# Mutating a nanobody against STN1

The target was the CST complex subunit STN1 from asterids.

Target sequence: MPLSRAEALGVVASRELKPDKFLKFIIDDGTGCITCILWLNQLHSPYFSRRNPSDVRLIANMATSFASQIQLGVVVRVRGRITAYRGPLQITVSDVVVERDPNVEILHWLECIKLAHFPD

Starting nanobody, numbered sequentially along the chain: QVQLQESGGGLVQAGGSLTLSCAVSGLISSITIMGWFRQAPGKEREFVAAILRSNDNTYYTDSVKGRFTISRDNAKNTVFLQMNSLKPEDTAVYYCAAAERPDLFGIVDSSSYDYWGQGTQVTVSS

Folding the sequences together gives this model.
Amino acid sequence: MPLSRAEALGVVASRELKPDKFLKFIIDDGTGCITCILWLNQLHSPYFSRRNPSDVRLIANMATSFASQIQLGVVVRVRGRITAYRGPLQITVSDVVVERDPNVEILHWLECIKLAHFPD
Amino acid sequence: QVQLQESGGGLVQAGGSLTLSCAVSGLISSITIMGWFRQAPGKEREFVAAILRSNDNTYYTDSVKGRFTISRDNAKNTVFLQMNSLKPEDTAVYYCAAAERPDLFGIVDSSSYDYWGQGTQVTVSS
Repeated sequence: MPLSRAEALGVVASRELKPDKFLKFIIDDGTGCITCILWLNQLHSPYFSRRNPSDVRLIANMATSFASQIQLGVVVRVRGRITAYRGPLQITVSDVVVERDPNVEILHWLECIKLAHFPD
Repeated sequence: QVQLQESGGGLVQAGGSLTLSCAVSGLISSITIMGWFRQAPGKEREFVAAILRSNDNTYYTDSVKGRFTISRDNAKNTVFLQMNSLKPEDTAVYYCAAAERPDLFGIVDSSSYDYWGQGTQVTVSS
């Protein structure tokens, strides 16, 4: 399946943490819920076992930092790949920014309304 | 399309410093991340440092952290690698690289970068 990239902005509505495995969470973007997965298994995964240990540590540290920022009720902007492994479509996370400006959520909601009224 | 040209390499004694520059031209607005890689003789190319254009966040491999600094100058479209406290182990050809849409976790992978310079030799003598 070809991978495509996606960006989403919304409120973290649920989260399920499996330490050293993943953080699965749902964000509510005003039009629906988007399932996201952030992998946390870099230090223990066979997928990374042949890589430079310094590189793997850097990736693992970035993932841990993202996981600590993704808390219930926080507005986050998530980027990643759209994946469909054994279930509904989800974003496999590669970048997270916490949005602290309350107007960002309002502007995102307004953009969703514009898209619903003026679909291209 | 983007073109990258490195400069500033050379011979330096251990403990010394060098500044590498990477001039960037072409469709610069398409680039989200700039990085430096290096390749010593007989070894694989390895990640050194990267900088995100959106917020100037920087990332470094462990062996250069605290000694090397990546930075950029938007006015001149130039990326720099300041290398201090150089060691013979830093001897390598240094490459500037750029990516349009990298997976951030792929920041350490040379295959994630779309554009490359020709390389500049850095030799650190003891």

Nothing here was measured at the bench: the structures and binding effects are all computational predictions.

1. The first mutant carried L104E in the binder's CDR3, where Leu104 had rested against the target's helical Met62 and Phe66 and the strand residue Ser94. Applied to this binder, L104E was predicted to be detrimental to binding. The mutant could not be placed reliably on the target, probably because a carboxylate is costly to bury against methionine and phenylalanine. The starting design remained the running best.

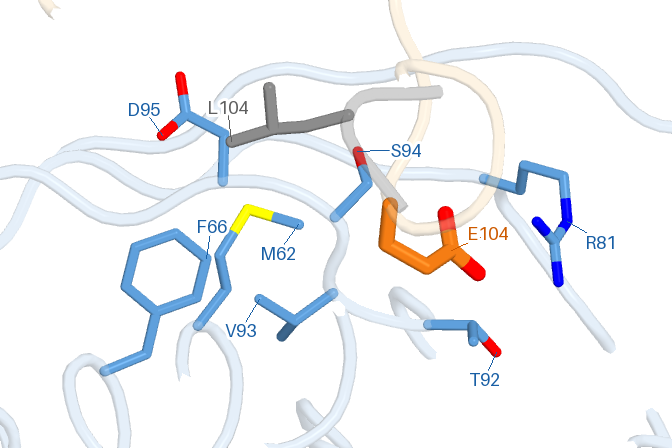
L104E laid onto the earlier pose, with the old side chain gray, the new one orange and target residues, including Met62, Phe66 and Ser94, blue. The close-ups each come from a single predicted structure, whose polar contacts are dashed; the text follows the consensus of the predictions, so the two can differ.

2. Next came I28T in CDR1 with R101Y, L104E and S111D in CDR3. Of the original residues, only Leu104 had touched the target steadily. All told, this variant was predicted to bind far more weakly, and it was dropped. No convincing complex emerged. Glu104 was the natural suspect, although the other mutations may have deepened the loss.

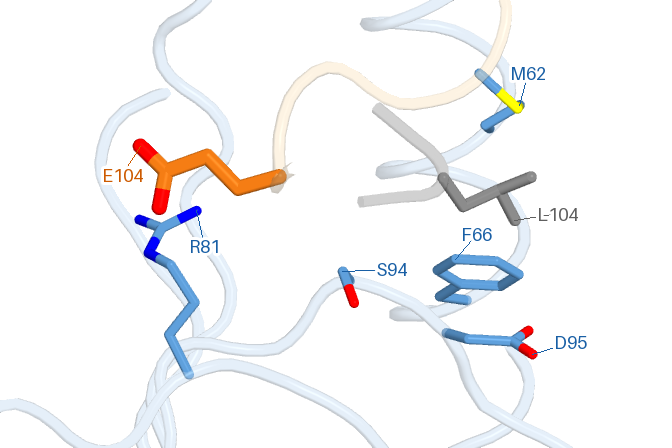
L104E laid onto the earlier pose, near target Met62, Phe66, Arg81 and Ser94.

3. This mutant combined Y59R in CDR2 with D103T, L104I and I107K in CDR3. The binder's Tyr59, Leu104 and Ile107 had all touched target Met62, while Asp103 lay against target Ser94. When it came to this set, predicted binding got much worse, and the running best stood. The pose was uncertain, but two new positive charges around an exposed methionine plausibly spoiled a hydrophobic patch.

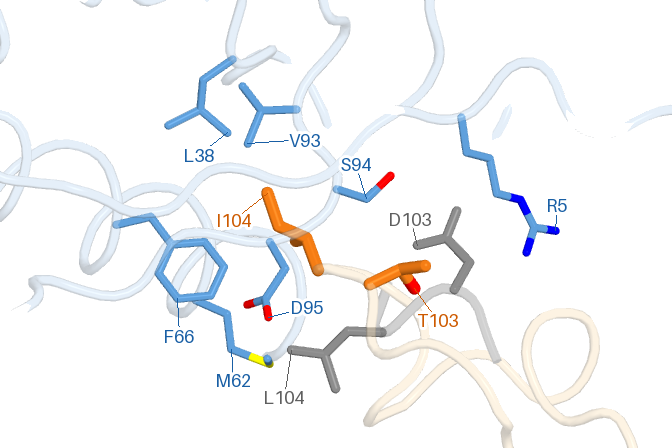
L104I and D103T beside target Met62, Phe66 and Ser94.

4. N57S in CDR2 was tried with R101Y, P102F and L104I in CDR3. Only Leu104 had held steady contacts, with target Met62, Phe66 and Ser94. With the binder carrying all four, its predicted affinity rose, and this became the running best. Ile104 kept those partners, added target Ala63 and formed a backbone-to-backbone hydrogen bond with Ser94. Tyr101 reached target Arg5, Phe102 met target Met62, and the binder's unchanged Ser54 settled against target Val97. Broader packing probably helped, though no single mutation could be credited.

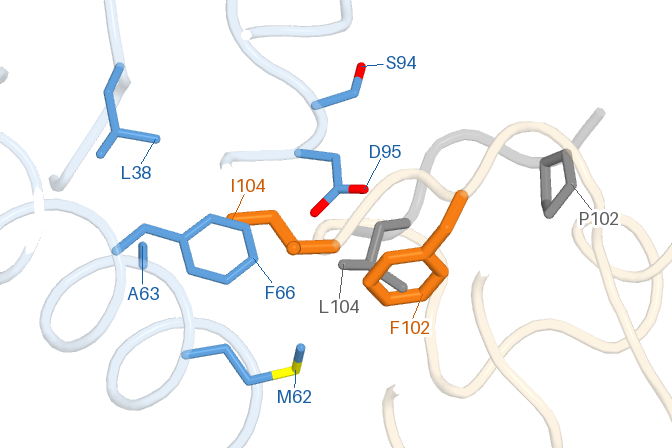
L104I and P102F with target Met62, Ala63, Phe66 and Ser94.

5. T32S and M34V in CDR1 came with N55D in CDR2 and the reversion I104L. Thr32 had grazed target Arg79 and Asp95, Asn55 had grazed target Gln69, Met34 had no steady partner, and Ile104 bridged the target's helix and strand. With these mutations, the modelled binder appeared to bind about as tightly, and they were not kept. Leu104 reproduced the isoleucine's contacts, backbone hydrogen bond included, while the other three made no lasting contact. Either aliphatic side chain seemed to suit position 104.

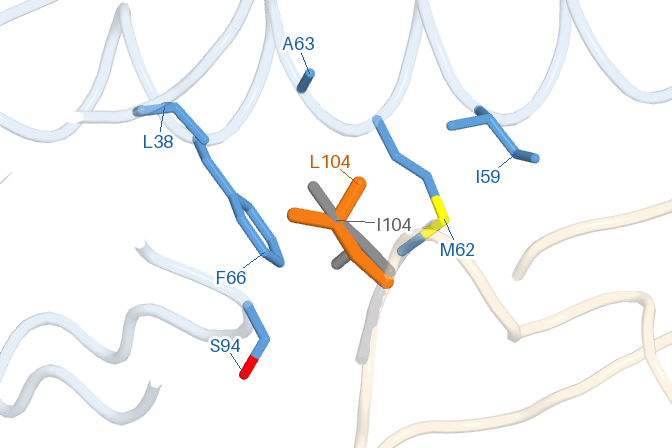
I104L among target Met62, Ala63, Phe66 and Ser94.

6. I104D alone replaced the isoleucine that lay against target Met62, Ala63, Phe66 and Ser94. The mutation was predicted to be detrimental, and Ile104 stayed. Asp104 formed a salt bridge with target Arg81 but gave up the packing and the backbone hydrogen bond. The binder's Asp103 also left target Ser94, and its Phe105 shifted contacts. The ion pair apparently did not repay the loss of a hydrophobic anchor.

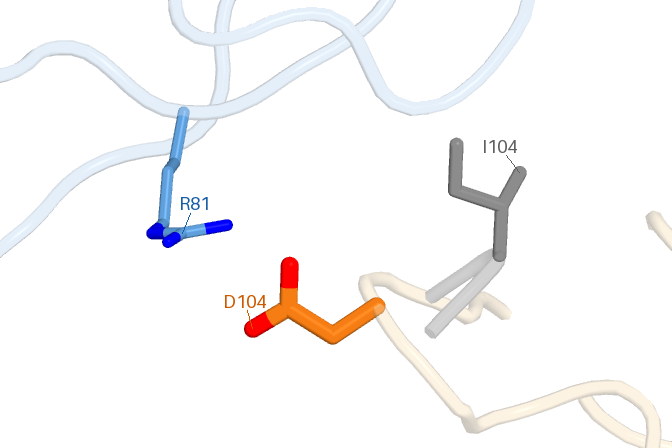
I104D and target Arg81, with the old binder laid onto the new pose.

7. S54R changed the binder's CDR2 serine that sat against target Val97. All told, the S54R variant was computed to bind far more strongly, and it became the running best. Arg54 kept the Val97 contact and added a salt bridge to target Asp95, while framework Thr61 gained a hydrogen bond to target Asp55. Arginine probably suited this stretch of strand because its aliphatic stem could lie on the valine while its charged tip reached the carboxylate.

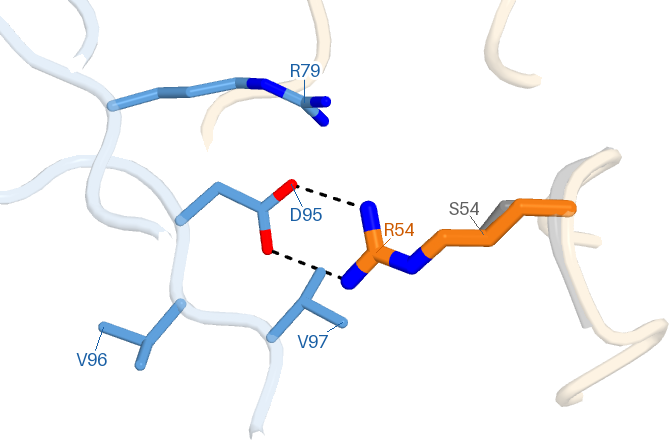
S54R near target Arg79, Asp95 and Val97, with the old binder laid onto the new pose.

8. D103Q altered the CDR3 aspartate resting on target Ser94. Here, predicted binding got much worse, so Asp103 was retained. Gln103 only brushed Ser94, although the binder's Ile104 gained packing there and its Phe105 reached target Trp39. The contacts did not explain so large a loss; the aspartate's charge or short reach may have helped to position the loop.

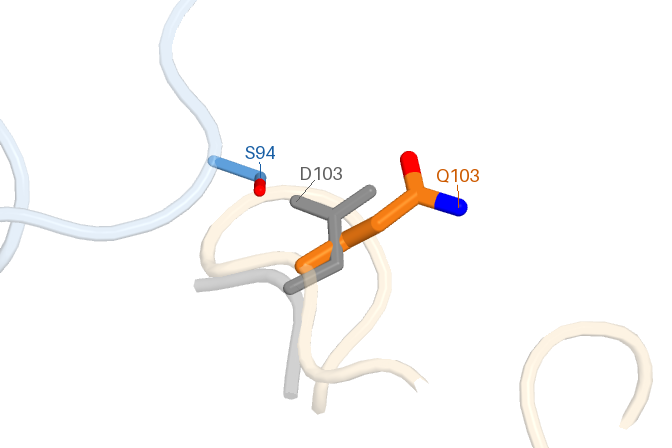
D103Q beside target Ser94.

9. I104D was now made in the Arg54 background, where Ile104 touched target Met62, Ala63 and Phe66 and paired its backbone with that of Ser94. Once the binder carried it, expected affinity fell sharply, and the mutant was discarded. No dependable pose was found. Even with Arg54 present, this nonpolar site seemed unable to accommodate an acid.

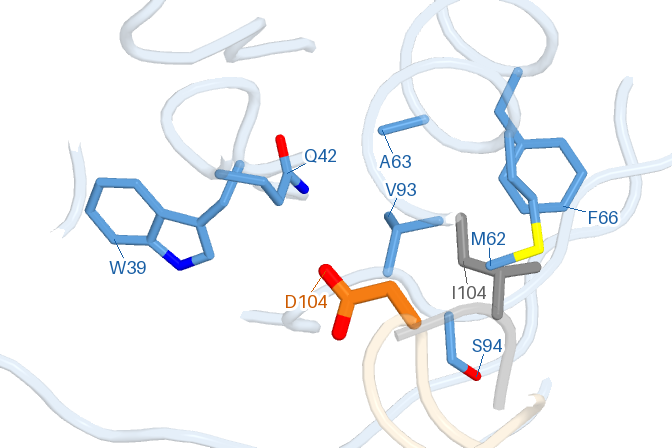
I104D with target Met62, Ala63, Phe66 and Ser94.

10. I107L swapped isomers at a CDR3 position that leaned on target Met62. With I107L, the binder appeared in the prediction to bind about as tightly, and Ile107 stayed. Leu107 touched the same methionine, suggesting that this contact was insensitive to where the side chain branched.

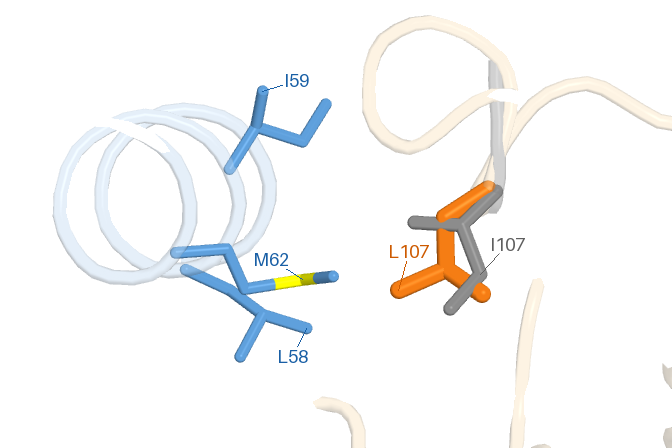
I107L near target Leu58, Ile59 and Met62.

11. T32S removed a methyl group from a CDR1 residue that had no steady target contact in the running best. Applied to this binder, it was predicted to be neutral and was not carried forward. Ser32 found no partner either, so there was presumably little to gain or lose.

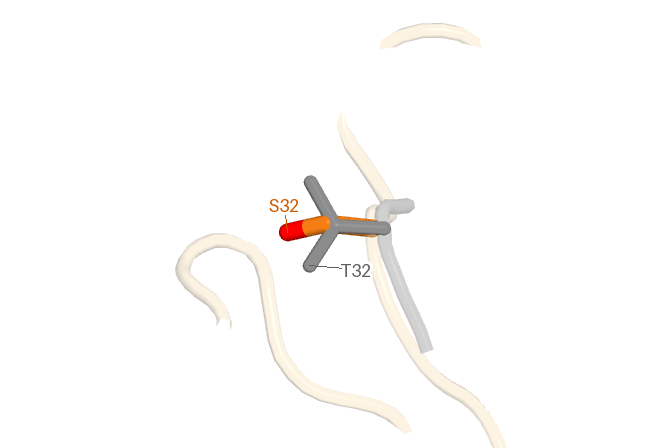
T32S, with no target residue close enough to be drawn.

12. R54N in CDR2 came with Y101K, F105A and D109E in CDR3. Arg54 and Asp109 had formed salt bridges with target Asp95 and Arg51, respectively. Tyr101 had touched target Arg5 and Ser94 and hydrogen-bonded to the Gly80 backbone, and Phe105 had nestled among target Leu38, Gln42, Ile59 and Ala63. Altogether, the variant was predicted to bind far more weakly and was dropped. The pose shifted: Asn54 kept only target Val97, Lys101 scarcely reached Arg5, and Ala105 moved to target Phe48 and Arg51, while Glu109 preserved its salt bridge. Losing both the Asp95 pairing and the phenyl ring was the likely cost.

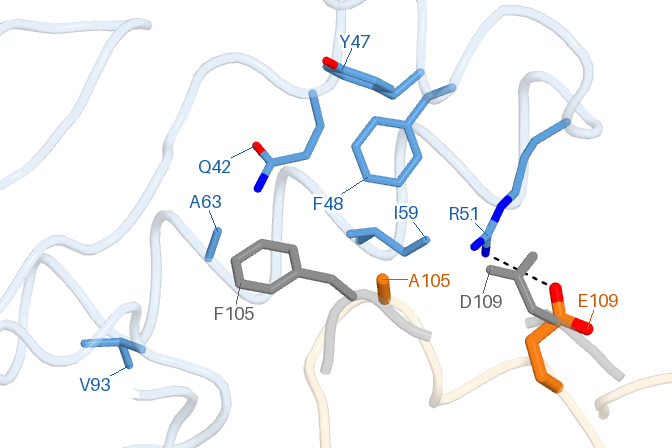
F105A and D109E with target Gln42, Phe48, Arg51 and Ile59.

13. Y101H, F102Y, I104M and V108R all fell in CDR3. On the target, Tyr101 had engaged Arg5, Gly80 and Ser94, Phe102 had touched Asp95, Ile104 had covered the Met62 patch, and Val108 had met Asp55. For this combination, computed binding got much worse, leaving the running best unchanged. No trustworthy pose remained to show why. Arginine may have been too bulky at position 108, or methionine too flexible at 104.

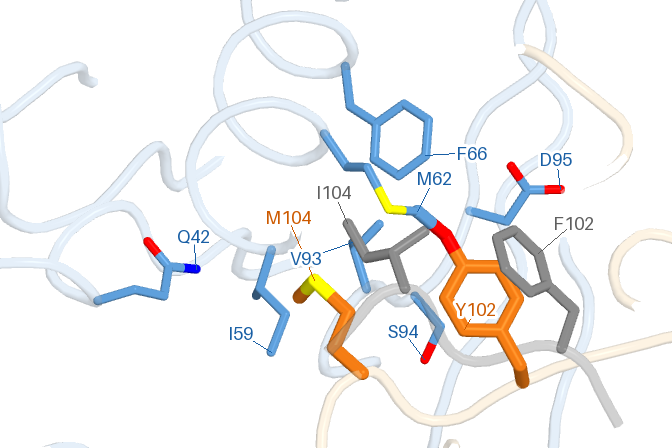
I104M and F102Y near target Met62, Phe66, Ser94 and Asp95.

14. I33V in CDR1 accompanied I104E, G106I and S110V in CDR3. Only Ile104 had engaged the target steadily, at the Met62 patch and the Ser94 backbone. With the binder carrying these four, predicted affinity fell steeply, and none was kept. The complex could not be modelled with confidence. The result fitted the other acidic substitutions at 104, though the accompanying mutations could have contributed.

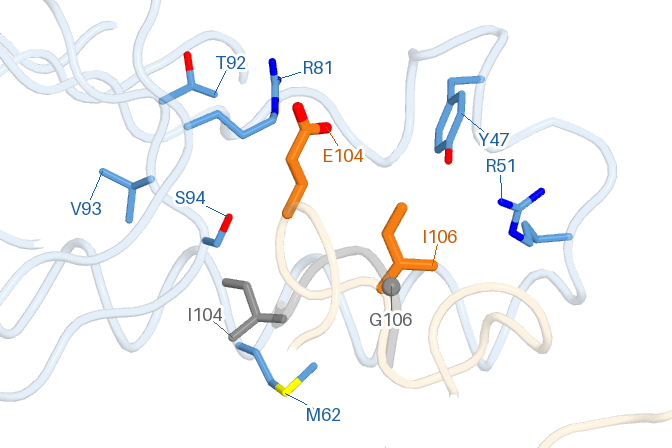
I104E and G106I laid onto the earlier pose, near target Tyr47, Arg51, Met62 and Ser94.

15. Y101Q, F102L, D103Y and F105K changed the residues flanking the binder's Ile104. The first three had lain along the target's strands at Arg5, Ser94 and Asp95, and Phe105 had sat by target Leu38 and Ile59. Overall, this variant was predicted to bind much more weakly and was set aside. Gln101 and Lys105 made only glancing contacts, Tyr103 made no steady one, and Leu102 moved to target Phe66. The hydrogen bonds from the binder's Ile104 and Thr61 were also lost, suggesting that the anchor at 104 depended on its neighbours to seat it.

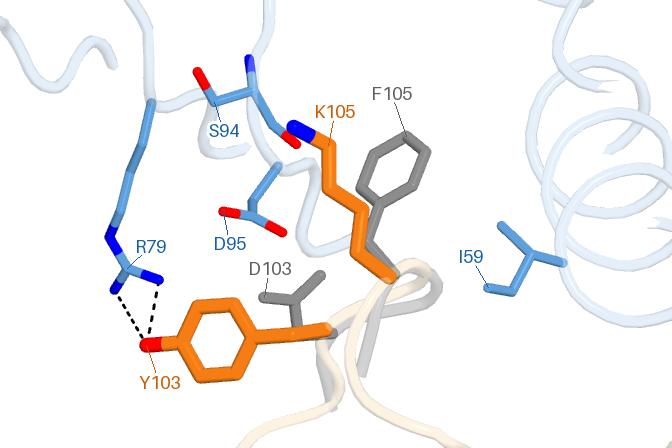
F105K and D103Y near target Ile59, Arg79 and Ser94, with the old binder laid onto the new pose.

16. I33L changed a CDR1 residue with no lasting target contact. With I33L, the modelled binder appeared to bind about as tightly, and the running best stood. Leu33 likewise stayed out of the interface, which probably explained the indifference.

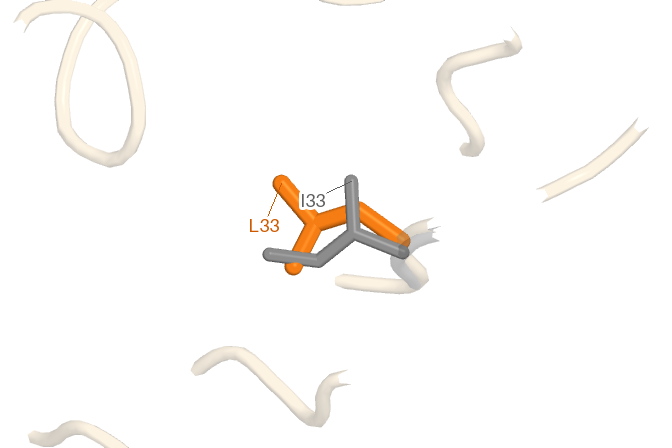
I33L, with no target residue near enough to be drawn.

17. I28T put a small polar side chain in CDR1, where Ile28 had no steady partner on the target. On its own, it was predicted to be neutral for binding and was not adopted. Thr28 gained no contact, so polarity here seemed to matter little.

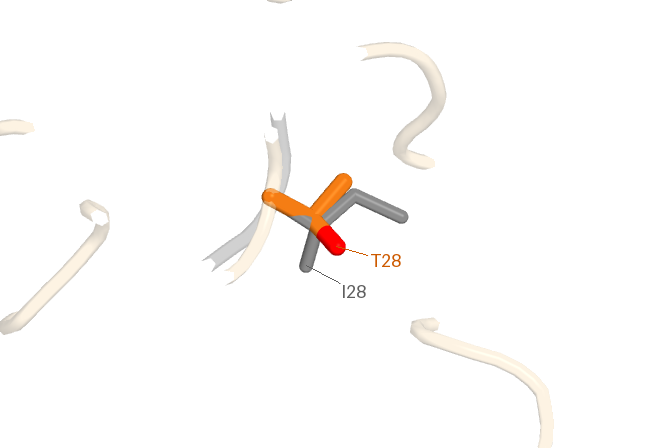
I28T, with no target residue within drawing range.

18. I33L was combined with Y101R, G106L and S112G in CDR3. Only Tyr101 had held steady contacts, with target Arg5, Gly80 and Ser94. All told, this variant was predicted to bind more strongly, and it became the running best. Arg101 lay against target Arg5 despite their like charges, the other three new residues made no steady contact, and the binder's Val108 gained packing on target Ile59. These contacts did not readily explain the gain. Since I33L alone had been neutral, a change in the conformational preferences of CDR3 was one possibility.

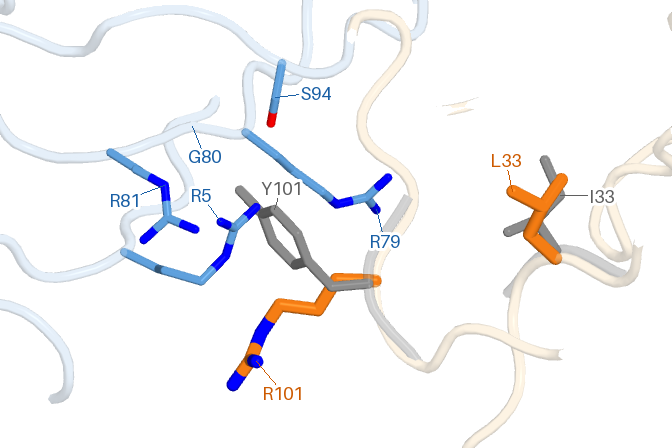
Y101R and I33L, with target Arg5, Arg79, Gly80 and Ser94.

That last mutant was the best design overall, with a confidently modelled interface and predicted binding far better than that of the starting nanobody. It carried I33L, S54R, N57S, P102F, L104I, G106L and S112G, with position 101 back at its original arginine.

Final sequence: QVQLQESGGGLVQAGGSLTLSCAVSGLISSITLMGWFRQAPGKEREFVAAILRRNDSTYYTDSVKGRFTISRDNAKNTVFLQMNSLKPEDTAVYYCAAAERFDIFLIVDSSGYDYWGQGTQVTVSS

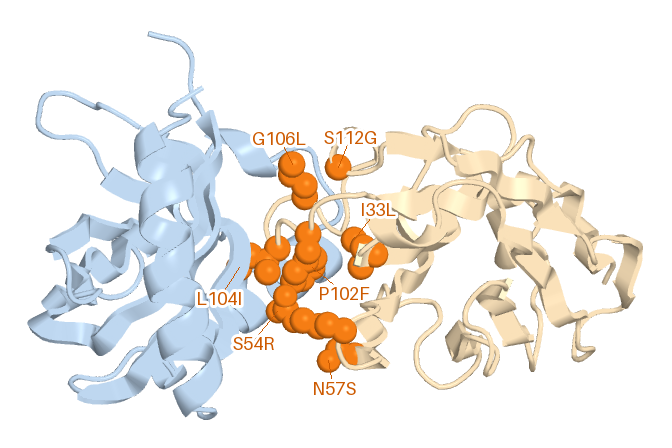
The whole final complex, with the target pale blue, the binder pale orange and the side chains that differ from the start as orange spheres.

The predictions favored a binder that laid a hydrophobic CDR3 across the target's helix and neighbouring strand. Position 104 called for isoleucine or leucine, covering target Met62, Ala63 and Phe66 while its backbone paired with Ser94. Beside it, Asp103 was strongly preferred to glutamine, and Phe105 filled the site lined by target Leu38, Gln42, Phe48, Ile59 and Ala63, although it was never mutated alone. The binder's Tyr59, an isoleucine or leucine at 107, and Val108 completed the cover over target Leu58, Ile59 and Met62.

Around that core, the clearest predicted gain came from arginine at binder position 54, paired with target Asp95 and resting on Val97. The binder's Asp109 and Thr61 supplied further polar links, to target Arg51 and Asp55 respectively. Binder position 101 accommodated tyrosine or arginine, and the single mutations in CDR1 made little difference. The predictions argued against an acid at 104 most consistently. They also disfavored combinations that removed the Phe105 ring or put positive charges at 59, 107 or 108, though those effects were never isolated.